The target is a gene transfer agent (GTA) like protein from Nitrobacteraceae.

Target sequence: MSAAHTAFFGDAEYTFRLTPALIVELEQKCGPIGLICHRVFNRQFAQSDISETIRLGLIGGGTDPKRAASLIAAYVADRPFAETWPIAAKTLERAWFGAPTHEEAKTT

Starting binder sequence: SKKAQKSLKDYFNKNKEKFEKLAKRLKDENEEGKKFAEKFEKVKKFFESKPDEYTEEQEDEFKKFIYEYQSLVQ

Folding the sequences together gives this model.
């Protein structure tokens, strides 16, 4: 099971999770997942890399698709990337590495 | 809004210890960490006063604090 990321976003806490099917959807919009991760982790992202990762992450985390689209419009589309990039990056990081290890949780 | 203010209060209370540990760790590391620790102390004092009402400006300040925290723990 793909790991989830829980964060405050917009108006409440939400869960973000990219299931295998949602990764396929993301790739249809933004290209291969490895390149998406590379671009996002290195701040070389396209706007759609951020918005689609968050939108599909919300859906995989249990948010209704119409609600997810509304949240993107309200809290991603016209917001500074300093607010949105960290959520997209952590969502992809969970898909890439899985849940944080016990050692990661301790060392910082 | 009242819904957002409740969510912000709940988030602060849930994560207070995490904020405090991060602020303690970062306050002596660099200027950005010192600023985060100062912001945390202001937010902590505000919520400890148990305010009945929030202004829209205060709501926005707490959202910015939360986003800054989340960016720092990436």
């Amino acid at each position: 099971m793909s790991a989830a990321h829980t964060a405050f976003f917009g108006d409440a806490e939400y869960t973000f999770r990219l299931t295998p099917a949602l990764i396929v959807e993301l790739e249809q919009k933004c290209g291969p997942i490895g390149l998406i991760c590379h671009r996002v982790f290195n701040r070389q992202f396209a706007q759609s890399d951020i918005s689609e990762t968050i939108r599909l992450g919300l859906i995989g985390g249990g948010t209704d698709p119409k609600r997810a689209a509304s949240l993107i419009a309200a809290y991603v589309a016209d917001r500074p990337f300093a607010e949105t990039w960290p959520i997209a990056a952590k969502t992809l990081e969970r898909a890439w590495f899985g849940a944080p290890t016990h050692e990661e949780a301790k060392t910082t | 809004s009242k819904k957002a203010q409740k969510s912000l209060k709940d988030y602060f209370n849930k994560n207070k210890e995490k904020f405090e540990k991060l602020a303690k760790r970062l306050k002596d590391e660099n200027e950005e960490g010192k600023k985060f620790a100062e912001k945390f102390e202001k937010v902590k004092k505000f919520f400890e006063s148990k305010p009945d009402e929030y202004t829209e400006e205060q709501e926005d300040e707490f959202k910015k604090f939360i986003y800054e925290y989340q960016s720092l723990v990436q």

Every structure and binding effect described here is a computational prediction, not a measurement.

The binder's E56, in helix 3, makes no lasting contact with the target. Is there any predicted binding penalty from E56K? None; it's a bonus, and this design becomes the baseline, the best so far, on which further mutations are made. K56 doesn't reach the target either. Elsewhere, the binder's K63 and Y67 settle against the target's F8, while its S7 lets go of the target's D11 and A12. These indirect changes leave the cause of the gain unclear.

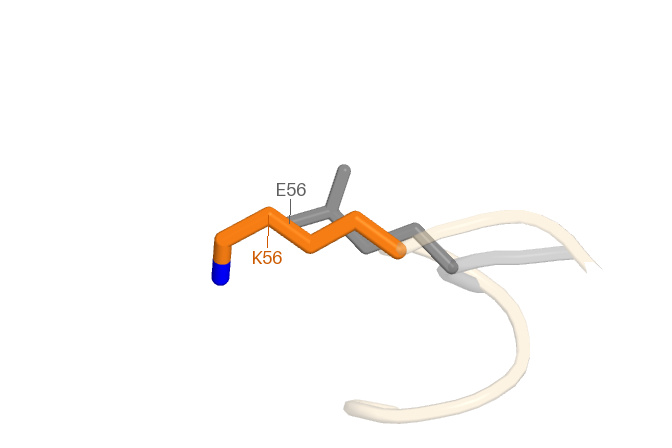
E56K, with no target residue near enough to draw; close-ups show old side chains in gray, new ones in orange and target residues in blue. In every panel, a dashed line is a polar contact in that particular model; the text counts only contacts that most of the models share.

In helix 1, the binder's Y11 lies against the target's F8 and E13. In helix 3, its Q70 touches F8 and hydrogen-bonds to that residue's backbone, while its S71 grazes the target's A82 and P86. Is it true that Y11M+Q70E+S71G is predicted to bind more poorly than the baseline? Yes, far more poorly, and it cannot be placed reliably on the target. Losing an aromatic ring, swapping an amide for a charge and putting flexible glycine in a helix could each contribute.

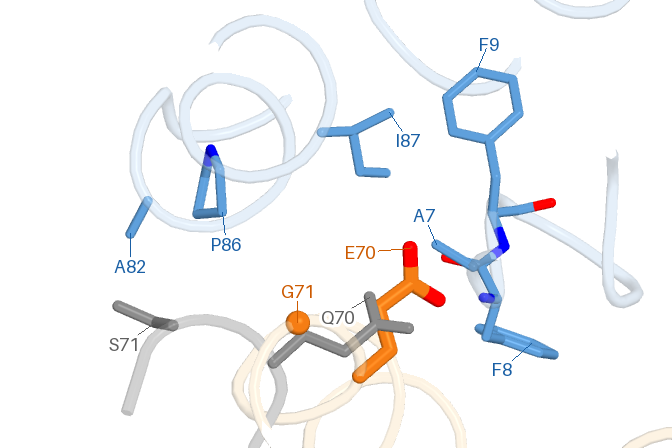
Q70E and S71G, laid onto the earlier design's pose, near target A7, F8, A82 and P86.

The binder's Y67, in helix 3, touches the target's F8 and E83 and hydrogen-bonds to the backbone of G10, in a target loop. Judge the Y67F variant: does predicted binding drop? Yes, steeply, and no trustworthy binding position emerges. Phenylalanine keeps the ring and lacks only the hydroxyl, so the bond to G10 is probably an important anchor.

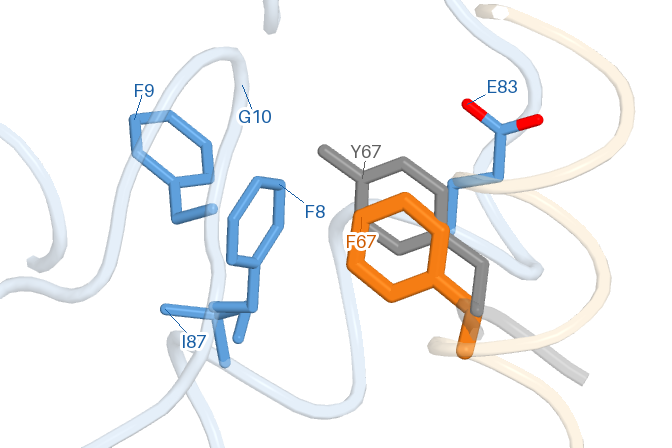
Y67F beside target F8, G10 and E83.

Near Y67, the binder's I66 rests on the target's F8, and its C-terminal Q74 meets the target's W85, P86 and K90. Any predicted penalty from I66T+Y67F+Q74L? Yes, a large one, with the docking again uncertain. Y67F does this much by itself, so we learn little about the more polar threonine or the greasier leucine.

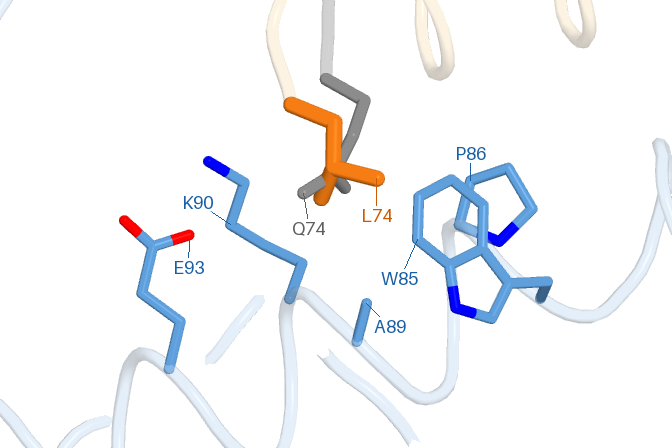
Q74L near target W85, P86 and K90.

The binder's S7, in helix 1, only brushes the target's D11. Change it along with I66 and Q74, which touch the target's F8 and its W85, P86 and K90, respectively. Would a colleague be right to expect poorer binding from S7A+I66V+Q74F? Yes, the prediction is worse. The binder shifts, with A7 skimming the target's F8, D11 and A12, and V66 still on F8. Its F74 trades the old contacts for a backbone hydrogen bond to the target's R94. The binder's K63 loses its bond to G10, and its K3 approaches the target's similarly charged R67. Either could contribute to the loss.

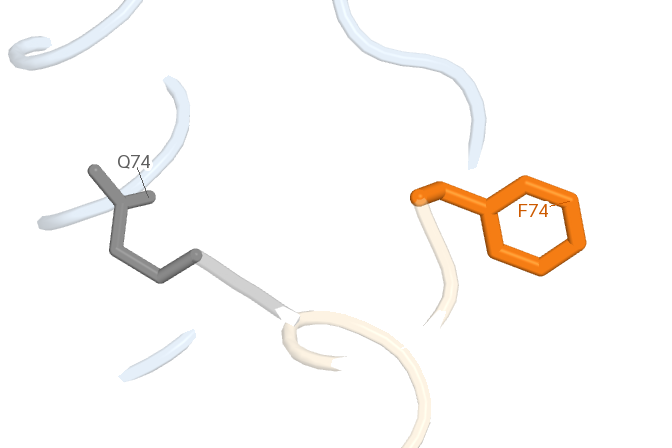
Q74F, with the old binder laid onto the new pose and no target residue close enough to draw.

The binder's L8, in helix 1, and I66 both lean on the target's F8, while its K14 forms a salt bridge with the target's E13. Consider L8I+K14Y+I66V: does modelled binding fall? Yes, a long way. I8 and V66 still reach F8, but the uncharged Y14 finds no partner. The binder moves, regaining the S7 hydrogen bond to the target's D11 but drawing Q74 away from the target's W85 and P86. The lost salt bridge and the smaller valine are both plausible causes.

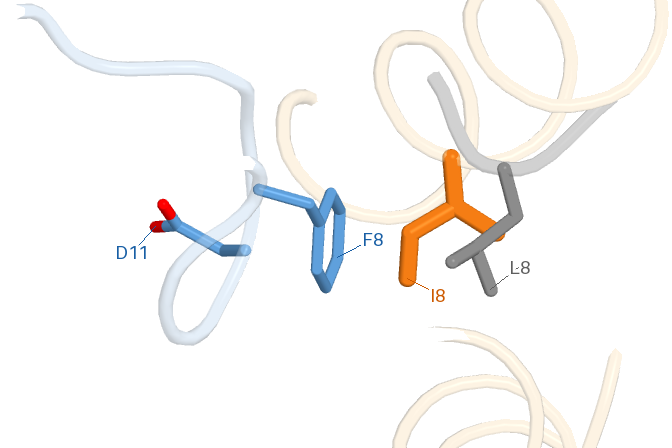
L8I beside target F8 and D11.

Now pair that change to the binder's L8, on the target's F8, with one at its D60, a helix 3 residue with no stable target contact. Does L8I+D60E carry a predicted penalty? No, it brings a bonus and becomes the baseline. I8 stays on F8, and E60 still has no firm partner. The binder's S7 recovers the target's A12 and its hydrogen bond to the D11 backbone, though Y67 leaves F8. Helix 1 may be seated better, and L8I now looks less likely to explain the previous loss.

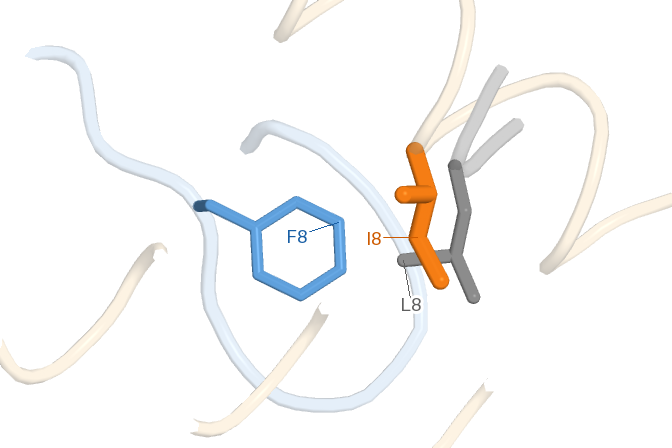
L8I against target F8.

In helix 3, the binder's K63 touches the target's F8 and hydrogen-bonds to the G10 backbone, while its E68 has no regular target contact. Is it true that K63F+E68M should bind more poorly? Yes, it is predicted to be much weaker, with no dependable placement. A phenylalanine side chain cannot donate a hydrogen bond as lysine can, but the blame cannot be divided between the two mutations.

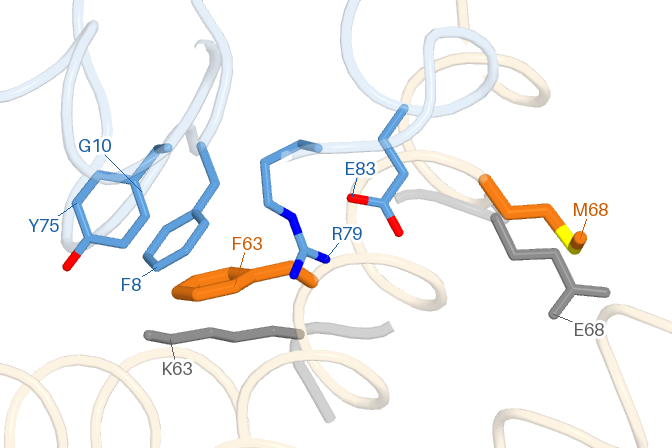
K63F and E68M, with target F8, G10, Y75, R79 and E83.

The binder's F47, in helix 2, stays clear of the target, unlike K63 with its hold on the target's F8 and G10. Judge F47L+K63F: does predicted binding drop? Yes, sharply, and the complex is again poorly defined. K63F is common to both losses, although shrinking F47 might also disturb the binder's own fold.

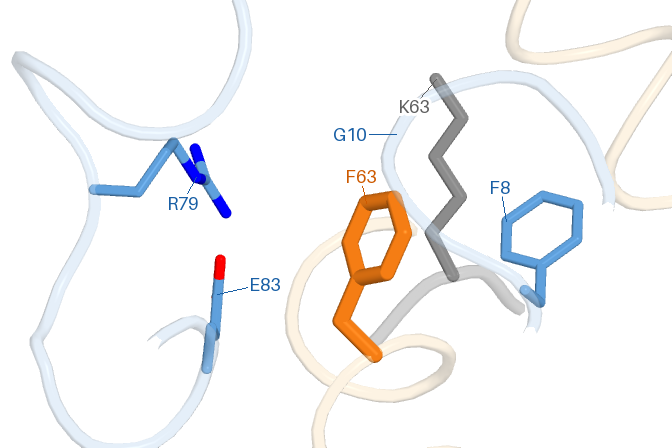
K63F near target F8, G10, R79 and E83.

The binder's A4, in helix 1, just grazes the target's D11, and its Q70 bonds to the backbone of the target's F8. Any predicted cost to A4I+Q70E? Yes, a heavy one, with no convincing bound arrangement. Glutamate resembles glutamine in shape but lacks its hydrogen-bond-donating amide, which may explain why both designs carrying Q70E fare badly. The bulkier I4 could also interfere.

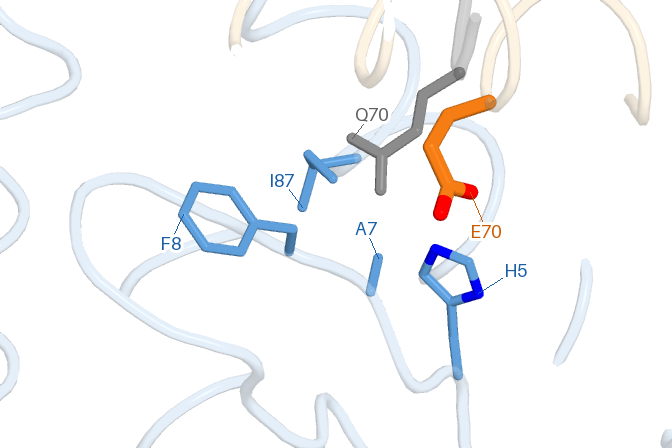
Q70E beside target H5, A7, F8 and I87.

The binder's D10, in helix 1, has no persistent contact with the target. Would you agree with a colleague who expects D10K to bind more poorly? The prediction says binding is comparable, and the baseline stays. K10 also remains out of contact. The binder's K3 gains a salt bridge with the target's D11, but such a peripheral pairing seems to add little.

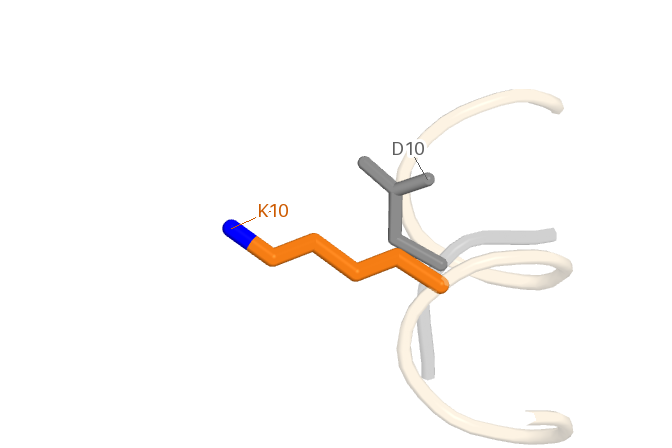
D10K, with no target residue within drawing range.

The binder's F36 and K39 sit in helix 2, out of contact with the target, while K63 still holds the target's F8 and G10. Weigh up F36L+K39A+K63F: does computed binding drop? No, it climbs, making this the baseline. L36 and A39 remain off the interface, but the binder shifts and F63 nestles against the target's G10, Y75 and R79. The binder's I8 gains the target's D11, and its Y11 hydrogen-bonds to the target's E13 as the K14 salt bridge disappears.

An aromatic ring suits the flat faces of tyrosine and arginine, yet K63F appears in two much weaker designs. Perhaps the helix 2 changes let the ring fit, or perhaps its earlier partners caused those losses.

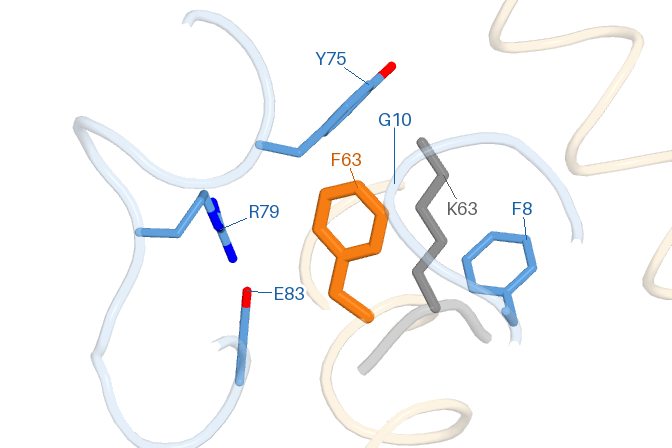
K63F among target F8, G10, Y75, R79 and E83.

In helix 3, the binder's F62 rests on the target's F8 and its S71 has no settled contact, while Q74 now only skims the target's K90. Any predicted penalty from F62W+S71E+Q74N? None; binding is expected to improve, and this becomes the baseline. W62 keeps the F8 contact, E71 reaches the target's P86, and N74 lightly touches the target's H5 and K90. The larger ring and longer glutamate may cover more surface, though neither is tested alone.

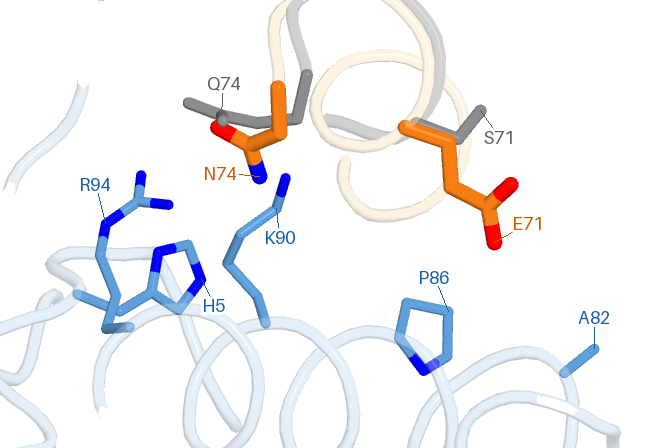
Q74N and S71E near target H5, A82, P86 and K90.

The binder's F63 lies against the target's G10, Y75 and R79, and its Y67 bonds to the G10 backbone and touches the target's E83. Is it true that F63N+Y67F is modelled to bind more poorly? Yes, by a wide margin. N63 makes only glancing contact with R79 and E83, while F67 rests on the target's A82 and E83 without the hydrogen bond. Both positions lose their hold on G10, which probably loosens the interface.

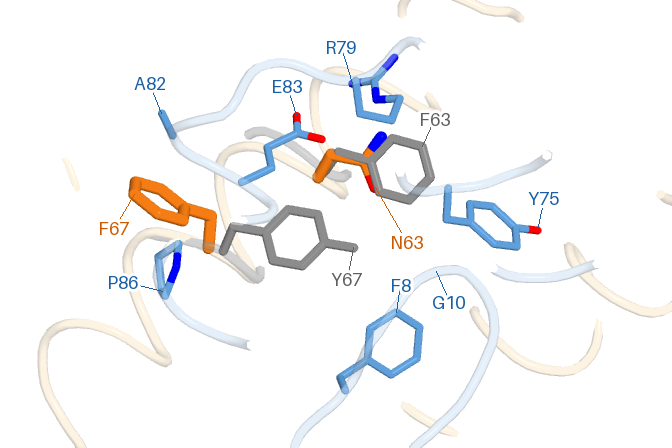
Y67F and F63N, with target G10, Y75, R79, A82 and E83.

The binder's I8 touches the target's F8 and D11, and its F63 covers G10, Y75 and R79. Judge I8L+F63P: does predicted binding drop? Yes, severely, leaving no credible docked position. Proline removes the aromatic ring and tends to break helices. It is the likelier cause, since earlier baselines tolerate leucine at position 8.

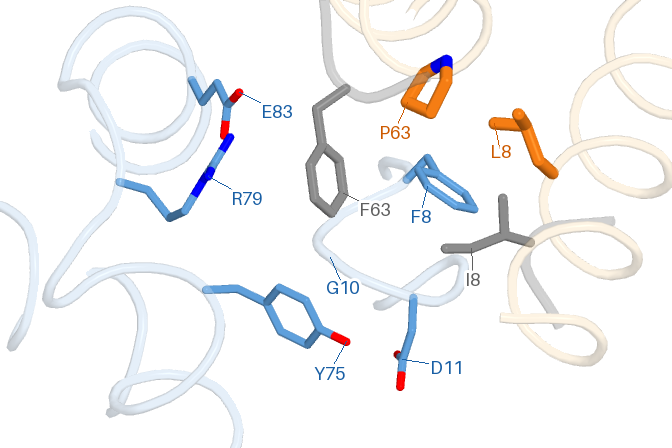
F63P and I8L, with target F8, G10, D11, Y75 and R79.

The binder's Q70 lies along the target's A7 and F8 and hydrogen-bonds to the F8 backbone. Any predicted penalty from Q70L? Yes, a large one, and the binder's placement becomes uncertain. Leucine offers greasy bulk but no side-chain hydrogen bond. Together with the Q70E designs, this suggests that the target's strand needs an amide partner here.

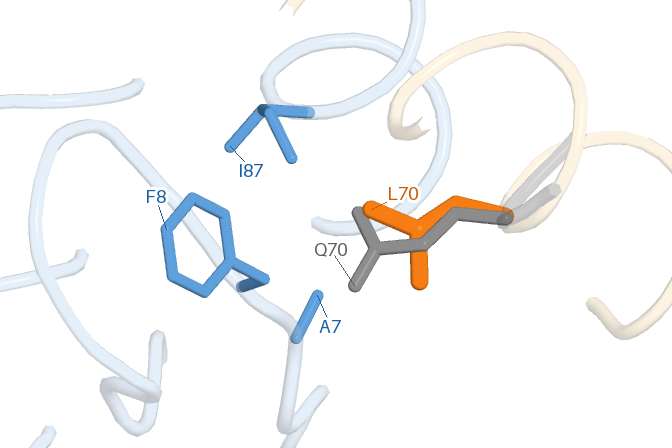
Q70L beside target A7, F8 and I87.

The best design overall is the one made by F62W+S71E+Q74N, which also inherits E56K, L8I+D60E and F36L+K39A+K63F. It is predicted to bind far better than the start, with a confidently modelled interface.

Final binder sequence: SKKAQKSIKDYFNKNKEKFEKLAKRLKDENEEGKKLAEAFEKVKKFFESKPDEYTKEQEEEWFKFIYEYQELVN

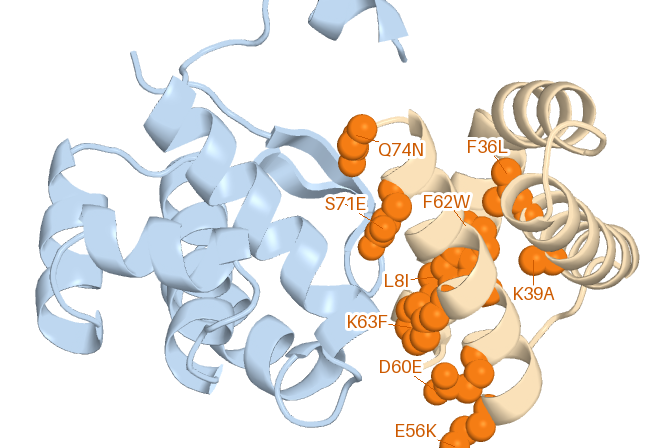
The final complex, with the target pale blue, the binder pale orange and side chains that differ from the start as orange spheres.

The predictions favor a binder that surrounds the target's F8 with hydrophobic and aromatic side chains, here I8, Y11, W62 and I66, and hydrogen-bonds to the backbone nearby. The clearest preferences are glutamine at 70 for the F8 backbone and tyrosine at 67 for G10. The binder's S7 adds a bond to the target's D11 backbone, and its Y11 one to E13. Phenylalanine at 63 suits the target's G10, Y75 and R79, though it succeeds only in designs that also carry F36L+K39A. In the final model, the binder's E71 meets the target's P86, and its E60 pairs with the target's R79 despite the nearby negative E83.

The predictions argue most firmly against removing the hydroxyl at 67 or the amide at 70. On evidence from combined mutations only, they also discourage asparagine or proline at 63 and smaller side chains at 66.